The target is BolA, a DNA-binding transcriptional regulator from Pseudomonadota; the chain used here may be only one domain of it. The binder is an antibody Fv, a heavy and a light variable domain. Every structure and every outcome described here is computed, not measured in a laboratory.

Target sequence: MSAADTRPERIRERLIATFSPAVCLVEDESALHAGHAGAASGGGHYRIRLVSNLFEGKNRLNRHRLVYDCLSDLMQQEIHALAIVALAPSEATN

Starting Fv: VH: EVQLLESGPELVRLGASVKVSCKASGYTFTRLGMYWVKQSHGKSLEWIGYINDRVGFISYNQKFKGKATLTVDKSSSTAFMHLNSLTSEDSAVYYCARYAVKGRSGESEFYWGQGTSVTVSS VL: DIVMTQAAPSVPVTPGESVSISCRSSKSIVLDGGVTLLYWFLQRPGQSPQLLIYRASKRHSGVPDRFSGSGSGTAFTLRISKVEAEDVGVYYCMQSMSTPLTFGGGTKLDVK

Folding the sequences together gives this model.
Amino acid sequence: MSAADTRPERIRERLIATFSPAVCLVEDESALHAGHAGAASGGGHYRIRLVSNLFEGKNRLNRHRLVYDCLSDLMQQEIHALAIVALAPSEATN
Amino acid sequence: EVQLLESGPELVRLGASVKVSCKASGYTFTRLGMYWVKQSHGKSLEWIGYINDRVGFISYNQKFKGKATLTVDKSSSTAFMHLNSLTSEDSAVYYCARYAVKGRSGESEFYWGQGTSVTVSS
Amino acid sequence: DIVMTQAAPSVPVTPGESVSISCRSSKSIVLDGGVTLLYWFLQRPGQSPQLLIYRASKRHSGVPDRFSGSGSGTAFTLRISKVEAEDVGVYYCMQSMSTPLTFGGGTKLDVK
Repeated sequence: MSAADTRPERIRERLIATFSPAVCLVEDESALHAGHAGAASGGGHYRIRLVSNLFEGKNRLNRHRLVYDCLSDLMQQEIHALAIVALAPSEATN
Repeated sequence: EVQLLESGPELVRLGASVKVSCKASGYTFTRLGMYWVKQSHGKSLEWIGYINDRVGFISYNQKFKGKATLTVDKSSSTAFMHLNSLTSEDSAVYYCARYAVKGRSGESEFYWGQGTSVTVSS
Repeated sequence: DIVMTQAAPSVPVTPGESVSISCRSSKSIVLDGGVTLLYWFLQRPGQSPQLLIYRASKRHSGVPDRFSGSGSGTAFTLRISKVEAEDVGVYYCMQSMSTPLTFGGGTKLDVK
């Protein structure tokens, strides 16, 4: 498999090992941002939904920083952009 | 497969300190997330806290703030729990535990150490 | 804190019969989309806890299908059909909805 084919699962595995989440969804949105004529930098666009009790008591900026830190080596070459929803379980109820 | 090996039994004096270790094997070292759980004799399990050295995150049960200090040594893949100012109430079995998710099914797993008995003598 | 209550400290059982163990949470532990953050553990005498059921109803790999979990919201049940001698121990429920993570008081399976 190429690196791009395994990247969503590698991101997911990293997030699970770090945050022990109840919910971890990783979506590759690169096709939505690529355009017909443009070449990307070689990195992808990902949407992450992460529900973990480790986010309790943390504001959005702090939570996003934790996710970026978790993925920092990937952010250099493999991830061009992240859209992050990071919630405590109490925030992910109806 | 993850294996968690805790340090051996401790008999310690009232007012002293003890450091319990939990060595992880079966995965690449640098991302050690570890839960700690207390079980007093004949009583239920109590969550002490969680530490993750990849993102420098520590979370304590408020009940154990000031009593327990969690650390990780990355070079040895070992998590530590330090208990200070020991009283008879601290006599218990202490477990380290790690949560994992397996395969595409998203199956949850909890890997537990064998437990470390701490006995505080008066 | 979310309080987890197992009202029965022990449940008598005759080998070969079925038993149910109850657990209640003081608040809902269900996420949107129906994910229930409830776990069941068995602690056999002299051993560490082991996971039986995750997300209220999913059996952990290697757990016999005579173990099943059910319930929603705040009320949960672990059922053991055709109890065997190896099922002796204390059963704990746990929630991971909020910190601190909390366990029920335990229910000992008391073999006659």

Binder residues carry the prefix H: or L:, and residues without a prefix belong to BolA. Numbering runs sequentially along each chain, so it is not an antibody scheme.

The site combines helix, strand and loop. The heavy chain faces mainly helical residues such as R14, A17, T18, L54, L66 and C70, plus S20 in a loop. The light chain covers R49 and V51 on strands, P89 near the end of a helix, and the loop residues E56, A92 and T93. Greasy patches therefore sit beside charges: R12, R14, R49 and K58 are positive, while E56, D69 and D73 are negative. In the starting model, H:F57 lies against L54 and K58, L:D32 forms a salt bridge with R49, and H:R54 sits close to R14, a residue of like charge.

The first mutant carries three substitutions, H:R54F, H:G103S and L:D32E. Together they are predicted to boost binding, and the mutant becomes the parent. H:R54 touched R14 and T18 and hydrogen-bonded to the backbone of C70; H:F54 keeps only T18. H:S103 gains a backbone hydrogen bond to R12, and L:E32 preserves the salt bridge with R49. Removing a positive charge from beside R14 may help, but the three effects are not separated.

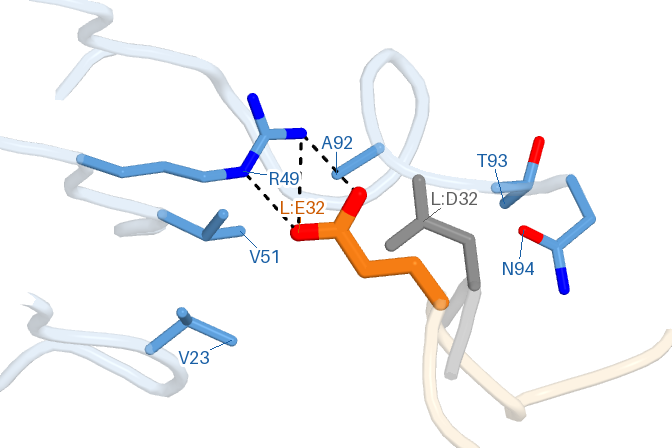
L:D32E with target residues V23, R49, V51, A92, T93 and N94; the old side chain is gray, the new one orange and the target's residues blue. Here and below, any dashes link polar atoms that lie close in one sampled model; a bond that most other predictions lack is treated as absent in the text.

The next mutant combines H:F54R, H:Y99Q and H:S108T. Predicted affinity stays level, so the parent is kept. H:R54 again sits near R14, and H:Q99 has only a slight contact with S20, where H:Y99 lay firmly against it. H:N52 and L:E32 pick up contacts with T18 and A92, which perhaps offsets those changes. Position 108 has no lasting contact with BolA either way.

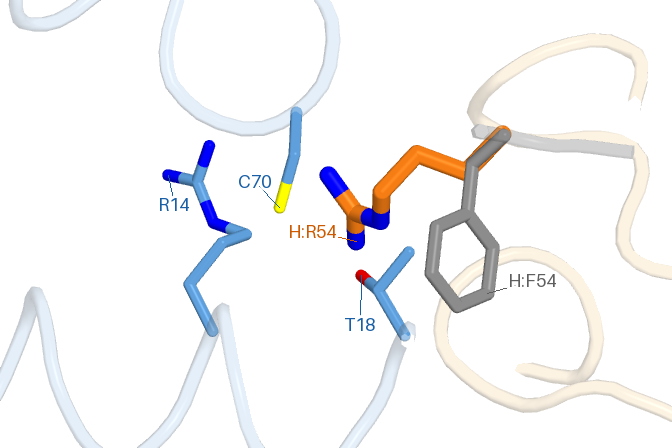
H:F54R near R14, T18 and C70, with the old binder laid onto the new pose.

L:E32T is a single substitution, and it is computed to be highly unfavorable; the parent stands. L:E32 holds a salt bridge with R49 and a backbone-to-backbone hydrogen bond with A92. The model finds no reliable placement for the mutant. Threonine is uncharged and cannot replace the salt bridge, which probably accounts for at least part of the loss.

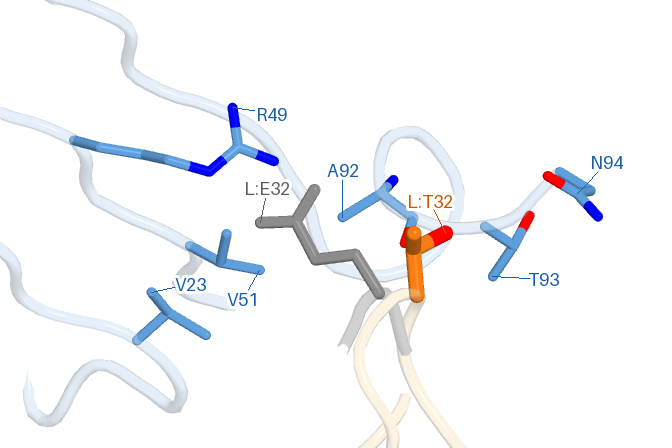
L:E32T with target residues V23, R49, V51, A92, T93 and N94.

Three substitutions arrive together in H:S103H, L:L31W and L:S96H. Predicted affinity falls sharply, and the parent is unchanged. In the parent, H:S103 and L:S96 make backbone hydrogen bonds to R12 and N53, while L:L31 rests on P89. All three new side chains are bulkier, so crowding is a plausible cause, but the mutant has no dependable pose that would show which one matters.

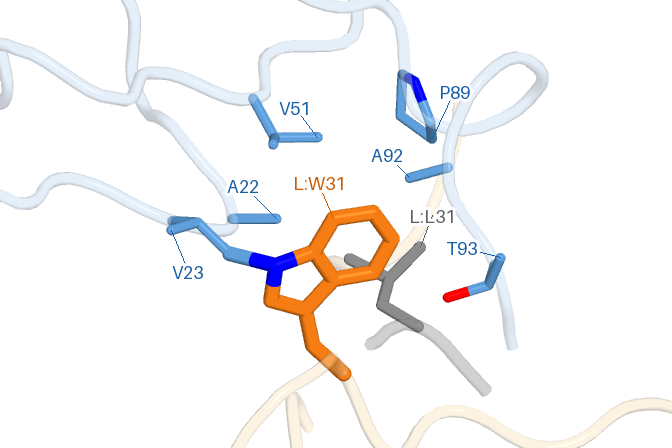
L:L31W with target residues A22, V23, V51, P89, A92 and T93.

With H:N52M alone, the prediction is again a large loss, and the parent remains. H:N52 only grazes T18 and L54 in this parent, so its contacts do not explain so big an effect. Methionine does lack asparagine's polar amide, which may count here, but the mutant's placement is too uncertain to say more.

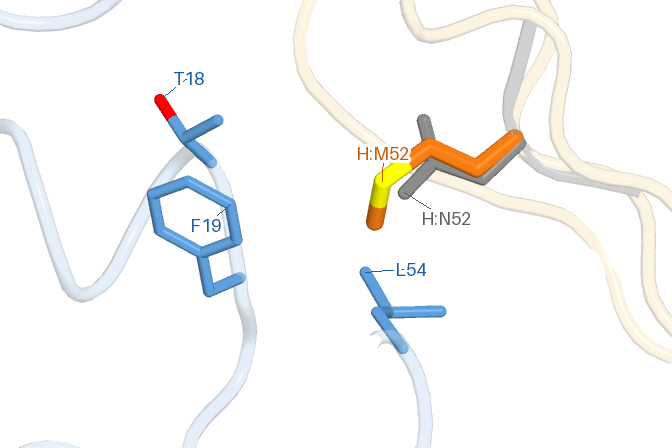
H:N52M near T18, F19 and L54, with the mutant laid onto the earlier design's pose.

H:F57Q changes one residue on the same loop. It is predicted to diminish binding severely, so it is not carried forward. H:F57 lies against L54 and K58, and the interface is no longer modelled with confidence once glutamine replaces it. A polar side chain is likely a poor partner for the greasy L54.

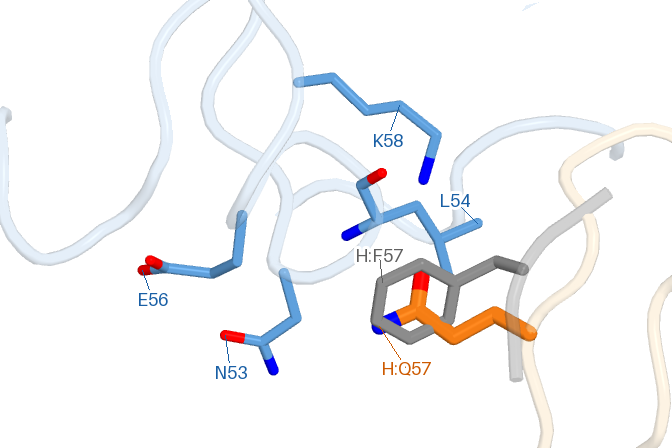
H:F57Q with target residues N53, L54, E56 and K58.

L:V30K puts a positive charge on the light chain's first loop. The computed effect is neutral, and the parent stays. Valine and lysine alike make only marginal contact with T93, which suggests that this position lies at the edge of the interface.

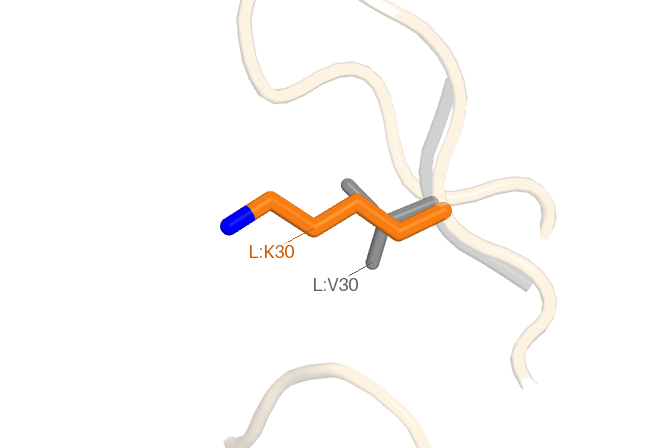
L:V30K, with no target residue close enough to be drawn.

The following mutant joins H:T30Q, L:E32R and L:L37V. Predicted affinity drops steeply, and the parent is retained. L:E32 pairs with R49, L:L37 touches P89, and H:T30 has no steady partner. Arginine would bring like charge to R49, a probable problem, though the grouped edits leave its share unproven and the pose is unreliable.

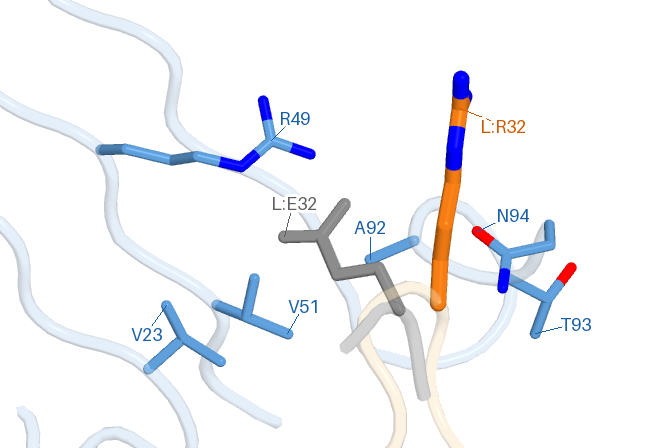
L:E32R with target residues V23, R49, V51, A92, T93 and N94, with the mutant laid onto the earlier design's pose.

H:F57L returns to the position facing L54. This substitution is computed to be favorable, and its mutant becomes the parent. Phenylalanine touched L54 and K58; leucine keeps L54 and reaches F19 instead of K58. Leucine is smaller but still greasy, which probably suits this patch.

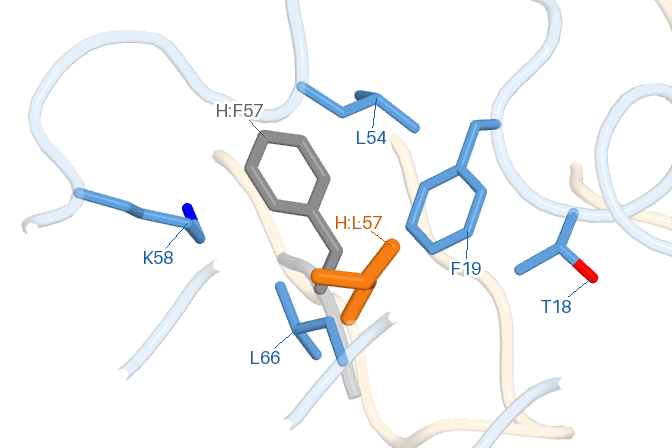
H:F57L with target residues T18, F19, L54, K58 and L66, with the old binder laid onto the new pose.

L:L31I swaps one greasy side chain for another of the same size. Predicted affinity rises, and isoleucine joins the parent. L:L31 touched P89, whereas L:I31 covers both P89 and A92. The broader greasy contact may be the reason. Elsewhere, H:L57 now also meets K58.

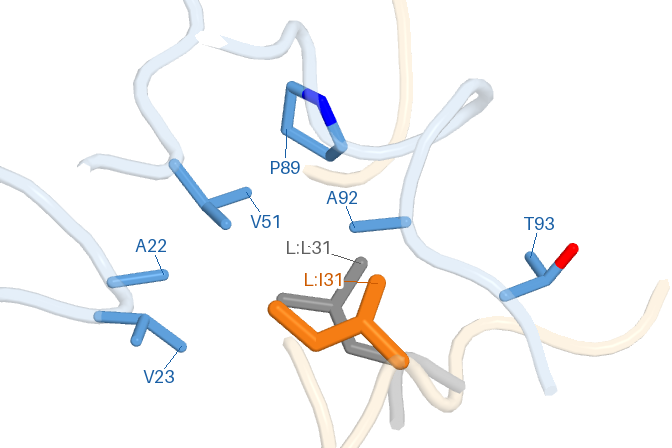
L:L31I with target residues A22, V23, V51, P89, A92 and T93.

H:Y99E places an acid opposite S20. It is predicted to diminish binding, and the parent is left as it was. Tyrosine lies against S20, while glutamate hardly reaches it. That lost contact may contribute, but H:Y99Q lost the same contact, among other edits, at no net cost.

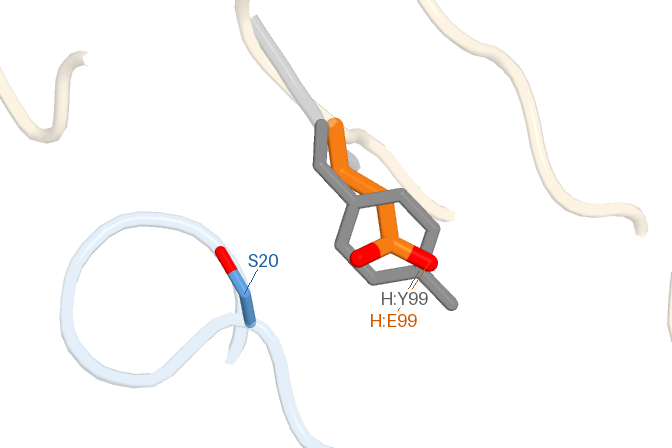
H:Y99E near target residue S20, with the old binder laid onto the new pose.

L:V30N, L:I31Y and L:G33H together rework the light chain's first loop. The mutant is computed to be far weaker, so the parent holds. L:Y31 trades P89 for V23 and V51 while keeping A92. L:E32 loses its backbone hydrogen bond with A92, and H:S103 loses its own with R12. The larger side chains at 31 and 33 may disturb the loop, but the edits cannot be told apart.

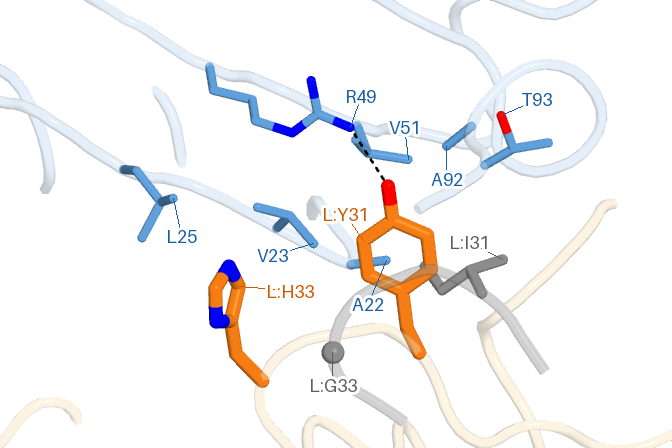
L:I31Y and L:G33H with target residues A22, V23, L25, R49, V51, A92 and T93.

Four substitutions come next: H:L32H, H:V101I, H:G106D and L:T99N. As a set they are predicted to boost binding, and all four enter the parent. H:H32 settles against A17, H:I101 extends its contact from I16 and S20 to P21, and H:D106 forms a salt bridge with R12. L:N99 keeps a backbone hydrogen bond to E56. H:R31, itself unchanged, now pairs with D73. The added opposite-charge pairs probably help, though no single edit can claim the gain.

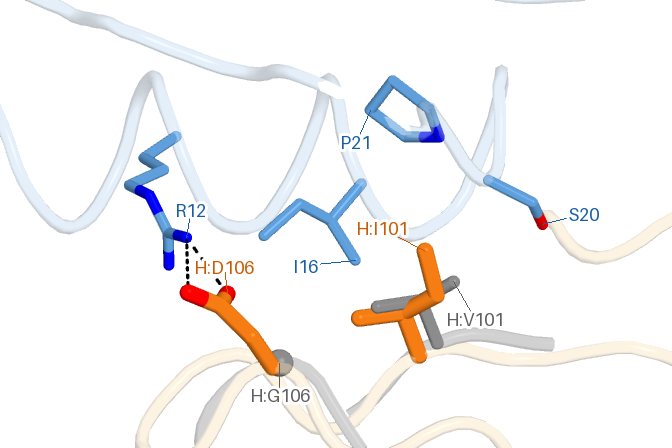
H:V101I and H:G106D with target residues R12, I16, S20 and P21.

The next group is H:Y50E, L:I31R, L:S98V and L:L101V. Predicted affinity collapses, and the parent is kept. H:Y50 lies on L54, L:I31 on P89, and L:S98 hydrogen-bonds to E56. Two charges entering greasy contacts, and valine's inability to replace serine's hydrogen bond, are likely faults, but no trustworthy pose remains to rank them.

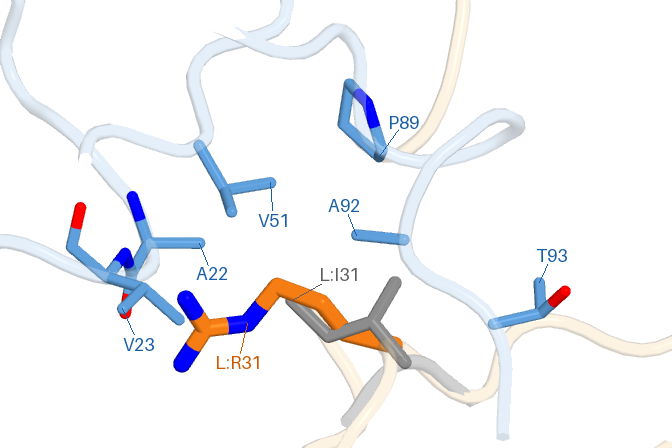
L:I31R with target residues A22, V23, V51, P89, A92 and T93, with the mutant laid onto the earlier design's pose.

H:Y99E is tried again, now in the newer parent. This time the prediction shows no real change, and the parent stays. Tyrosine's backbone hydrogen bond to S20 and its packing there both disappear, leaving a faint touch. The contacts do not explain why the substitution costs less here than before.

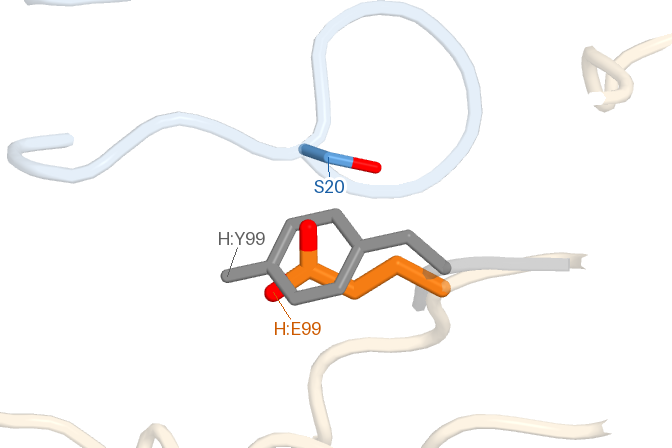
H:Y99E near target residue S20 in the newer parent.

L:S98G removes a small polar side chain. Binding is predicted to hold steady, without a gain, so serine remains. The hydrogen bond from L:S98 to E56 goes, and L:G98 makes a backbone hydrogen bond to N53. That exchange may balance the loss.

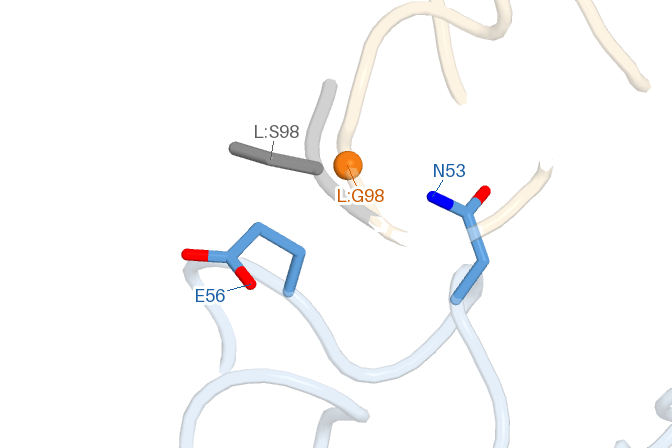
L:S98G with target residues N53 and E56.

Another mutant brings H:Y35R, H:V55A, L:I31D and L:R55G. It is computed to be strongly unfavorable, and the parent survives. H:A55 only skims T18 and L66, where H:V55 also packed against D69 and C70. L:D31 moves from P89 to A92, and L:G55 cannot make arginine's hydrogen bond to the backbone of A22. Lost side-chain contact is a reasonable explanation, shared among the edits.

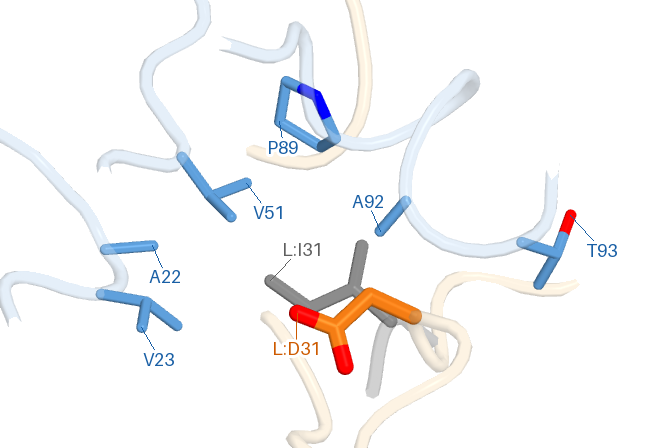
L:I31D with target residues A22, V23, V51, P89, A92 and T93.

The best design overall is therefore the mutant that introduced H:L32H, H:V101I, H:G106D and L:T99N on top of the earlier gains. Its predicted affinity is far above that of the starting Fv, and its interface is modelled with confidence.

Final Fv: VH: EVQLLESGPELVRLGASVKVSCKASGYTFTRHGMYWVKQSHGKSLEWIGYINDFVGLISYNQKFKGKATLTVDKSSSTAFMHLNSLTSEDSAVYYCARYAIKSRSDESEFYWGQGTSVTVSS VL: DIVMTQAAPSVPVTPGESVSISCRSSKSIVIEGGVTLLYWFLQRPGQSPQLLIYRASKRHSGVPDRFSGSGSGTAFTLRISKVEAEDVGVYYCMQSMSNPLTFGGGTKLDVK

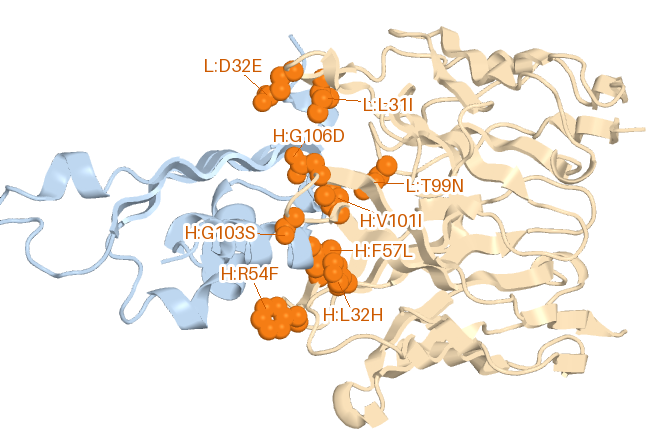
The whole final complex, with the target pale blue, the binder pale orange and the side chains that differ from the start shown as orange spheres.

For this site, the predictions favor an acid at L:32 to pair with R49: aspartate and glutamate both appear in working models, threonine alone is very costly, and arginine fails in a group. H:57 wants a greasy side chain against L54, with leucine preferred to phenylalanine and glutamine strongly disfavored. L:31 favors isoleucine over leucine beside P89 and A92; tryptophan, tyrosine, arginine and aspartate there all occur in losing groups, so the blame is only suggestive. H:N52 is best left alone, since methionine is very costly for reasons the contacts do not reveal.

Other lessons are softer. An acid at H:106 facing R12, and a greasy H:101 over I16 and P21, belong to a winning set but are untested singly. Keeping H:Y50, H:V55 and L:R55 looks prudent, because their replacements appear only in losing groups. H:99 depends on its surroundings, while L:V30K and L:S98G are tolerated without benefit. Above all, the predictions advise against polar or charged side chains over the greasy patches, and against giving up the acid that faces R49.